The target is alpha-crystallin B chain.

Target sequence: MRLEKDKFSVNLNVKHFSPEELKVKVLGDMIEVHGKHEERQDEHGFVTREFNRKYRVPADVDPLSITSSLSSDGVLTVNGPRKQADIPERTIPISREEKPAIAGAQRK

Starting nanobody, numbered sequentially rather than by an antibody scheme: QVQLQESGGGLVQPGGSLRLSCAASGSSFSHLNLGWYRQDPGKGRELVALINRDGGIYYAGSVKGRFTISRDNAKNTVYLEMSSLKPEDTAVYYCNASYIDEYGIKIHFWGQGTQVTVSS

In silico complex, binder last:
Amino acid sequence: MRLEKDKFSVNLNVKHFSPEELKVKVLGDMIEVHGKHEERQDEHGFVTREFNRKYRVPADVDPLSITSSLSSDGVLTVNGPRKQADIPERTIPISREEKPAIAGAQRK
Amino acid sequence: QVQLQESGGGLVQPGGSLRLSCAASGSSFSHLNLGWYRQDPGKGRELVALINRDGGIYYAGSVKGRFTISRDNAKNTVYLEMSSLKPEDTAVYYCNASYIDEYGIKIHFWGQGTQVTVSS
Repeated sequence: MRLEKDKFSVNLNVKHFSPEELKVKVLGDMIEVHGKHEERQDEHGFVTREFNRKYRVPADVDPLSITSSLSSDGVLTVNGPRKQADIPERTIPISREEKPAIAGAQRK
Repeated sequence: QVQLQESGGGLVQPGGSLRLSCAASGSSFSHLNLGWYRQDPGKGRELVALINRDGGIYYAGSVKGRFTISRDNAKNTVYLEMSSLKPEDTAVYYCNASYIDEYGIKIHFWGQGTQVTVSS
């Protein structure tokens, strides 16, 4: 689980699971992630896999804003925006040293 | 990577005894939780007995006191000693090995099963 200034995210390696074998639930302030697949023969023999994970939704994340996605390389991401507190803003003066070179938008 | 091979099934009269064996190959055996499940036709697999990597043992209520699970880490083998067998113990018995990987996923390996038939 990762907390950044503007978002909350969870990333799980679930490469052995299809989307139909995964469930993501938000119940109150808890995220529950479940995975289970049916018996299959693979490079490891006759195998079933299962997991169950719980993560607490941070107090500054609206549980209704939480979304999930599964990447093509098998990473399940569950995330949501963090609401910003009212924080005083202060504009920092720029001191002159020499004629500035303007960086393009691609440096953003 | 664990491959499991069961043996020791067969036909036995009520009140009889059988010993099932399951040989494991592949990954490190001493780190596996091991168990036996059984299945009637058309039904799901029922847990019969478990022996975890630390030696903890669990039995289904229907077999407690009649069945004994054990493991031999030197031989990579798990056993099920079955005594006082009843017709309702008739099923295909499956060996199971499991562990939790570094991502916290529980991985189960299954054998192909051995038939136990208890019939007069």

Structures and outcomes alike are computed, with the effect of each edit inferred from a model of the complex rather than measured.

The first round edits the binder's CDR3, with tyrosine in place of both Gly104 and Ile107, valine in place of His108 and asparagine in place of Phe109. Predicted binding is far weaker than for the starting design, our baseline. Originally these positions meet the target's Arg53, Arg49, Thr48 and Val47, respectively, among others, and His108 pairs its backbone with Thr48. The variant has no reliable placement, so the damage cannot be localized.

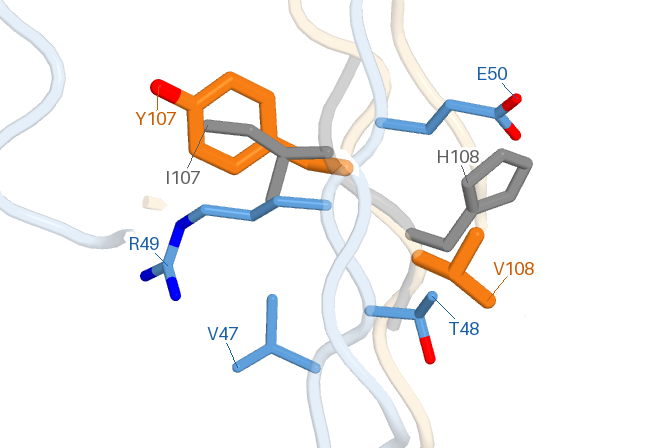
Valine in place of His108 and tyrosine in place of Ile107 near target Val47 to Glu50, with old side chains gray, new ones orange and target residues blue. Only one of the repeated predictions is pictured each time, with dashes for its possible hydrogen bonds; the discussion ignores those that don't recur across predictions.

Next come alanine in place of Gly104, proline in place of Ile105, arginine in place of Lys106 and leucine in place of Phe109. The predicted loss is large, and the complex is unresolved. In the baseline, Ile105 rests against the target's Phe17, Arg49 and Phe51, while Lys106 pairs its backbone with target Glu50. Proline could plausibly disturb both by restricting the main chain.

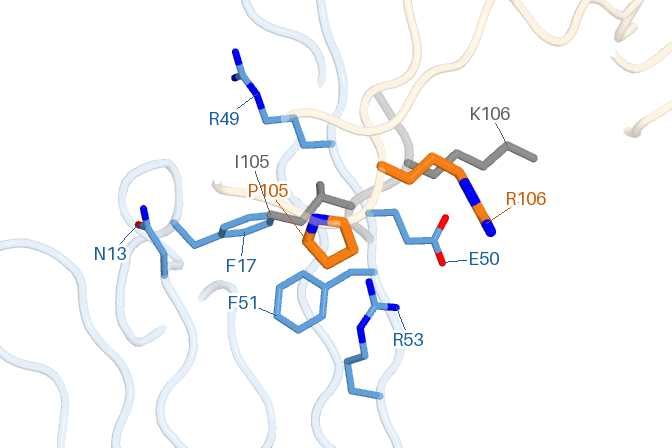
Proline in place of Ile105 and arginine in place of Lys106, with target Phe17, Arg49, Glu50 and Phe51.

With arginine in place of Tyr103, phenylalanine in place of Ile107 and leucine in place of Phe109, the nanobody is expected to be a weaker binder. Tyr103 makes a backbone hydrogen bond to the target's Arg53, so a positive charge here may be unwelcome. Without a dependable model, that remains a guess.

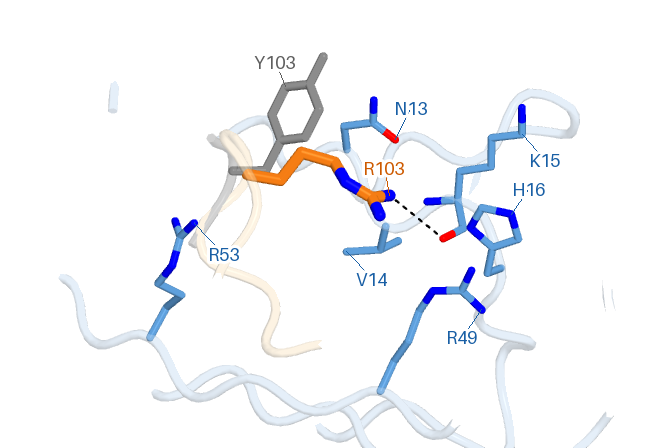
Arginine in place of Tyr103, with target Asn13, Lys15, Arg49 and Arg53.

Arginine in place of Lys106, phenylalanine in place of Ile107 and leucine in place of His108 are together predicted to be very damaging. The original residues run alongside the target strand from Thr48 to Glu50. Backbone pairing is in principle open to all three replacements, so side-chain fit is a likelier problem, but no clear binding mode emerges.

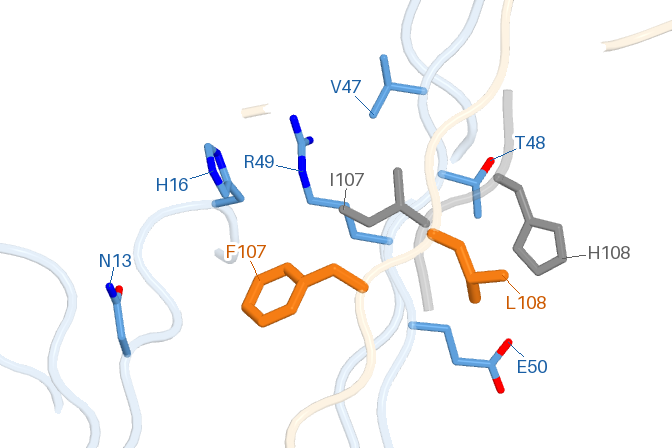
Leucine in place of His108 and phenylalanine in place of Ile107, with target Val47 to Glu50.

The fifth round tries valine in place of Tyr103, lysine in place of Gly104 and phenylalanine in place of Ile107. Predicted binding is much weaker, again with no trustworthy complex. Lysine brings positive charge to a position that bonds to target Arg53, and a rigid ring may not fit where isoleucine meets target Arg49. The starting design remains the baseline.

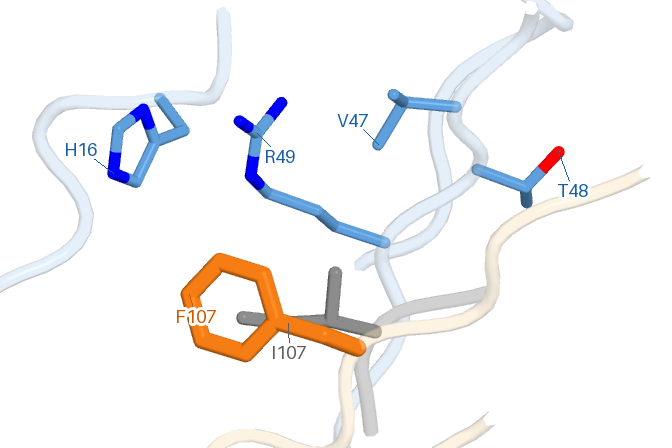
Phenylalanine in place of Ile107, with target His16, Val47, Thr48 and Arg49.

Asparagine in place of Tyr103 and glutamate in place of Gly104 give a predicted gain. Both positions keep their backbone hydrogen bonds to the target's Arg53. Asn103 now also lies against target Asn13, and Glu104 adds a salt bridge to Arg53 that glycine cannot offer. Either addition could help, and both edits enter the baseline.

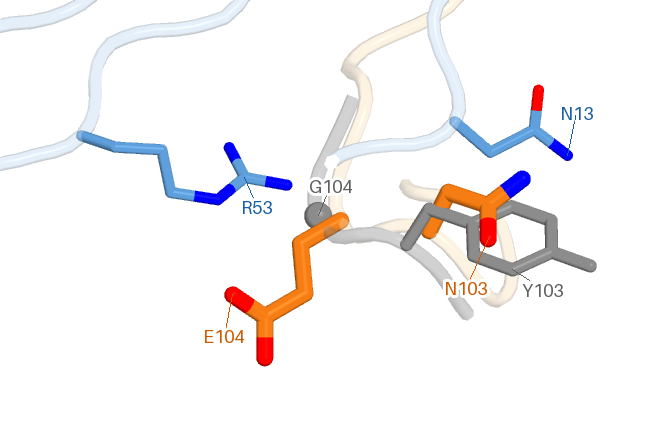
Asparagine in place of Tyr103 and glutamate in place of Gly104, with target Asn13 and Arg53.

On that background we have glutamine in place of Asn103, tryptophan in place of Ile105, histidine in place of Lys106 and leucine in place of Ile107. This is expected to be a much weaker binder, and its position on the target is uncertain. Tryptophan may be too large for the patch that Ile105 occupies on target Phe17, Arg49 and Phe51, though the other edits could contribute.

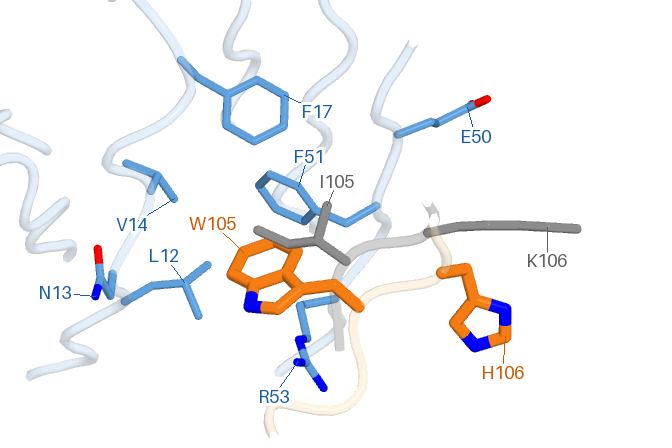
Tryptophan in place of Ile105 and histidine in place of Lys106, with target Phe17, Glu50, Phe51 and Arg53.

Round eight combines histidine in place of Tyr58 in CDR2 with glycine in place of Glu104, arginine in place of Lys106 and valine in place of Ile107. Predicted binding is stronger, and all four are carried forward. The contacts do not explain why. Position 58 has no persistent contact either way, Arg106 keeps the backbone pairing with target Glu50, and Val107 still sits on target Arg49. Gly104 actually gives up the salt bridge and only grazes target Phe51 and Arg53.

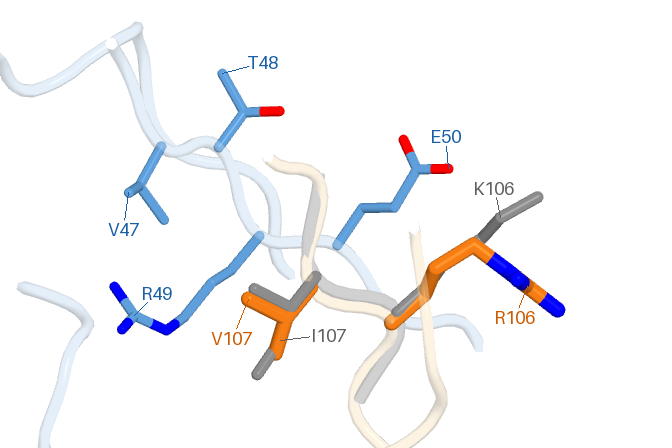
Arginine in place of Lys106 and valine in place of Ile107, with target Val47 to Glu50.

Glycine in place of Asn103, asparagine in place of Gly104 and alanine in place of Val107 bring a large predicted loss. Asn104 gains a backbone hydrogen bond to target Arg53 and Ala107 still reaches target Arg49, but Gly103 all but lets go of target Asn13 and Arg53. The unedited Ile105 also leaves target Phe17, and Arg106 loses its pairing with target Glu50. Trimming side chains may have loosened the whole segment.

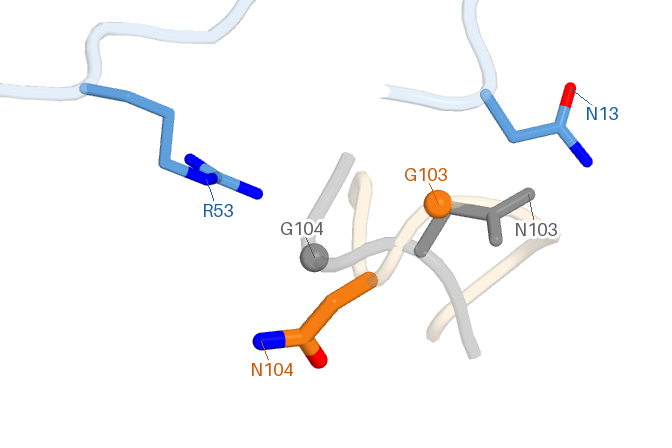
Glycine in place of Asn103 and asparagine in place of Gly104, with target Asn13 and Arg53.

Valine in place of Gly104 with tryptophan in place of Arg106 is predicted to be damaging. Yet Val104 gains packing and a backbone hydrogen bond with target Arg53, and Trp106 lies against target Glu50 while keeping the pairing. The contacts offer no explanation, although losing a positive charge beside that glutamate could matter.

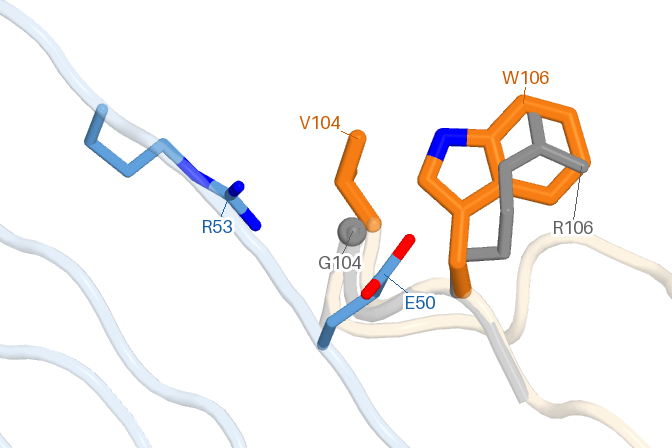
Tryptophan in place of Arg106 and valine in place of Gly104, with target Glu50 and Arg53.

Alanine in place of Ser30 in CDR1 and isoleucine in place of Gly56 in CDR2 are predicted to be tolerated, with essentially no change. Neither position engages the target consistently, before or after. The baseline stays as it is.

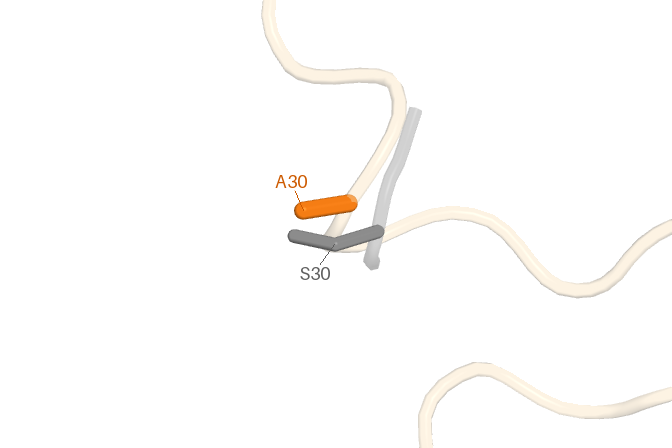
Alanine in place of Ser30, with no target residue close enough to draw.

Round twelve puts phenylalanine in place of Gly104, lysine in place of Arg106, and tyrosine in place of both Val107 and Phe109. Predicted binding falls steeply. Phe104 leans on target Arg53 and Tyr107 adds a hydrogen bond to target His16, while positions 106 and 109 keep their partners. The binder's framework Gln112 picks up target Phe46, but Asn103 comes off target Asn13. The added bulk may shift the loop, at a cost the new contacts do not repay.

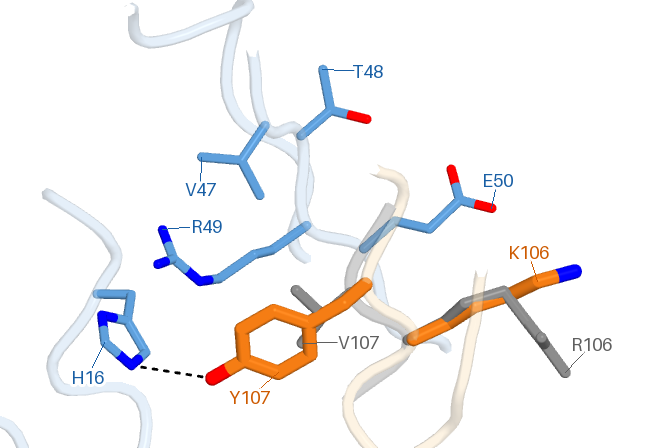
Tyrosine in place of Val107 and lysine in place of Arg106, with target His16, Arg49 and Glu50.

Leucine in place of Val107 and isoleucine in place of His108 make for a predicted loss. Leu107 extends its reach to target His44 and Val47, and Arg106 gains a salt bridge to target Glu50, but Ile108 cannot reproduce histidine's hydrogen bond to that glutamate. The framework also loosens: Arg45 loses its salt bridge to target Glu39, and Trp110 its backbone pairing and packing with target Phe46. Those losses may outweigh the local additions.

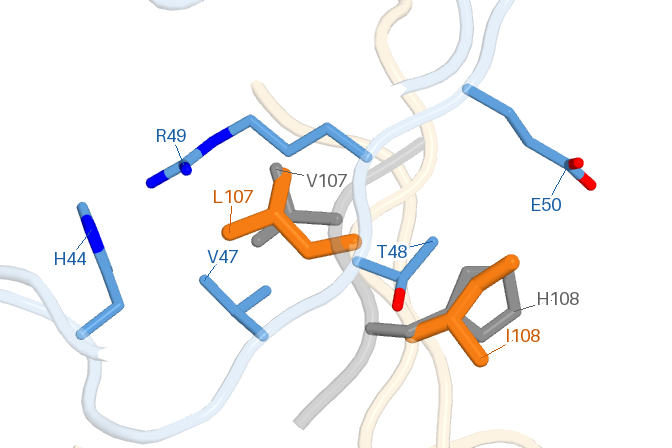
Isoleucine in place of His108 and leucine in place of Val107, with target His44, Val47, Arg49 and Glu50.

With glutamine in place of Asn103 and tyrosine in place of His108, predicted binding is weaker. Gln103 keeps the contacts with target Asn13 and Arg53, and Tyr108 preserves both the pairing with target Thr48 and the hydrogen bond to target Glu50. Both side chains are longer, but no broken contact accounts for the result.

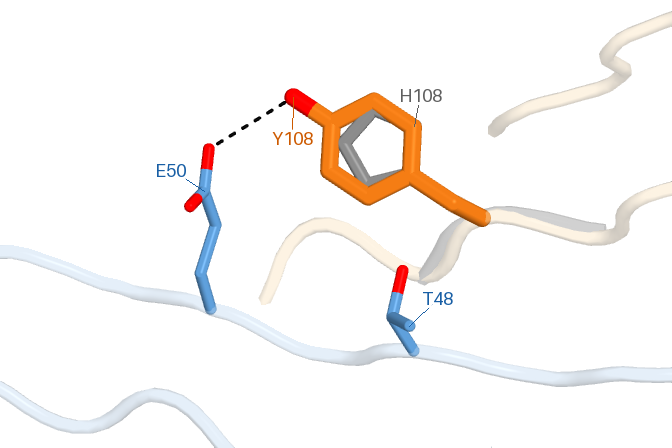
Tyrosine in place of His108, with target Thr48 and Glu50.

Lysine in place of Asn52 in CDR2, glutamate in place of Gly104 and asparagine in place of Phe109 are jointly predicted to be advantageous, and this becomes the baseline. Glu104 restores the salt bridge and backbone hydrogen bond to target Arg53. The binder's position 52 still makes no stable contact, and Asn109 merely brushes target Phe46 and Val47, where phenylalanine sat against Val47. The salt bridge is the most evident explanation, though it is not tested alone.

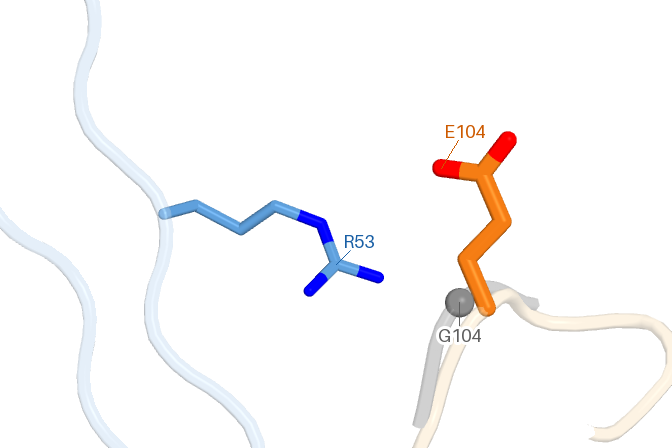
Glutamate in place of Gly104, with target Arg53.

Lysine in place of Arg106 and leucine in place of His108 yield what is expected to be a far weaker binder, with no convincing complex. The baseline residues pair with target Glu50 and Thr48, and histidine also hydrogen-bonds to Glu50. Since lysine served at 106 in earlier baselines, the nonpolar leucine is the likelier culprit.

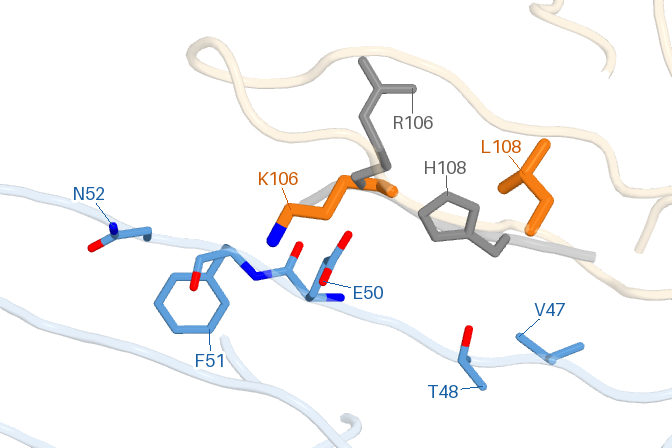
Leucine in place of His108 and lysine in place of Arg106, overlaid on the baseline's pose, with target Thr48 and Glu50.

Round seventeen has glutamine in place of Glu102, phenylalanine in place of Arg106, isoleucine in place of Val107 and aspartate in place of Asn109. The predicted loss is severe. Position 102 drops a marginal contact with target Lys15, while the other three keep their partners. In the framework, Gln1 finds target Asp42, Arg45 and Tyr94 meet target Phe46, and Trp110 loses its hydrogen bond to target Thr48. This suggests the nanobody sits differently, without identifying the edit responsible.

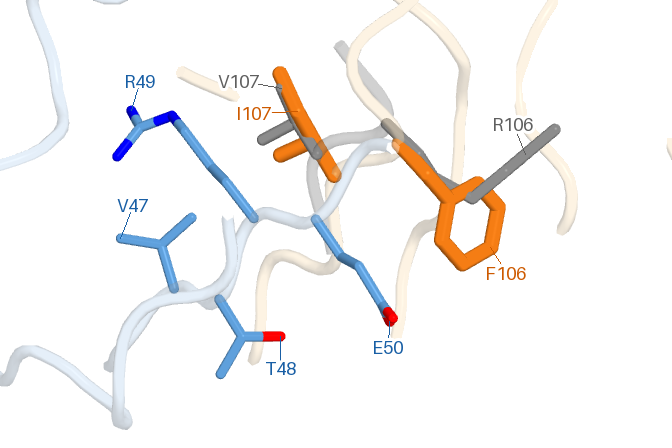
Phenylalanine in place of Arg106 and isoleucine in place of Val107, with target Val47 to Glu50.

Aspartate in place of Glu104, valine in place of Ile105, threonine in place of Val107 and arginine in place of His108 weaken predicted binding. Asp104 retains the salt bridge to target Arg53, and Val105 and Thr107 keep their packing partners. Arg108 still pairs with target Thr48 but loses the hydrogen bond to target Glu50, despite its complementary charge, and Trp110 loses its hydrogen bond to Thr48. Geometry may matter more than charge at 108.

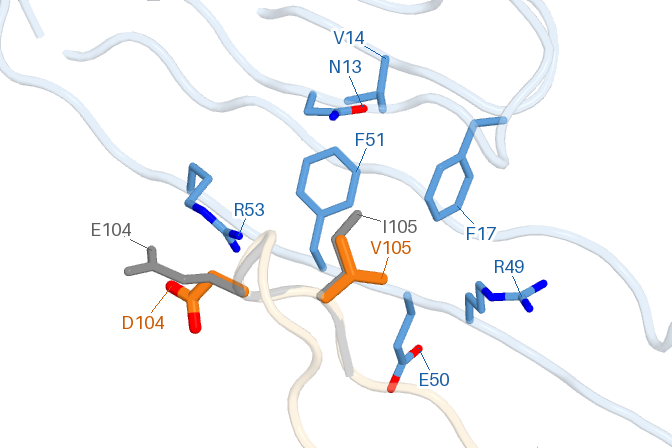
Valine in place of Ile105 and aspartate in place of Glu104, with target Phe17, Arg49, Phe51 and Arg53.

The best design is the one from round fifteen, carrying Lys52, His58, Asn103, Glu104, Arg106, Val107 and Asn109. Its predicted binding is far stronger than the starting design's, and its interface is modelled with moderate confidence.

Final sequence: QVQLQESGGGLVQPGGSLRLSCAASGSSFSHLNLGWYRQDPGKGRELVALIKRDGGIHYAGSVKGRFTISRDNAKNTVYLEMSSLKPEDTAVYYCNASYIDENEIRVHNWGQGTQVTVSS

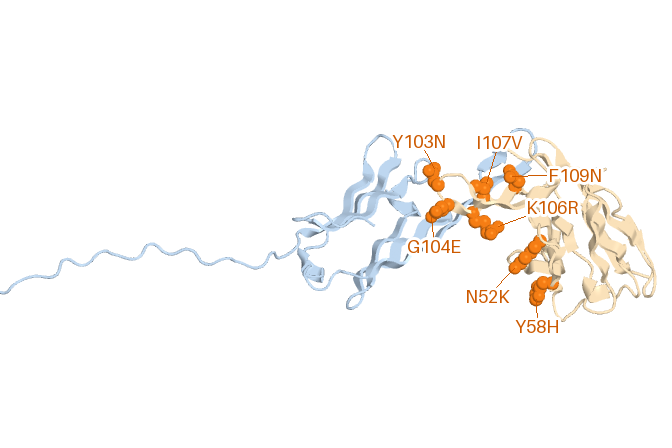
The final complex, with the target pale blue, the binder pale orange and side chains that differ from the start as orange spheres.

The predictions favor a binder that lies along the target strand from Phe46 to Arg53, with Arg106, His108 and Trp110 pairing their backbones with target Glu50, Thr48 and Phe46. The binder's framework supports this through Trp110's packing on Phe46 and Arg45's salt bridge to target Glu39.

Because edits always come in groups, the side-chain preferences are inferences. The models favor a compact polar asparagine at 103 beside target Asn13, and glutamate at 104 facing target Arg53, although glycine also works there. They prefer isoleucine at 105 against target Phe17, Arg49 and Phe51, a basic residue at 106 near target Glu50, and a modest branched hydrophobe such as valine at 107 on Arg49. Histidine is worth keeping at 108, since every variant replacing it shows a predicted loss, whereas 109 need not be aromatic. The predictions argue against aromatic bulk at 104 through 107, proline at 105, and added packing that comes at the expense of the backbone pairing.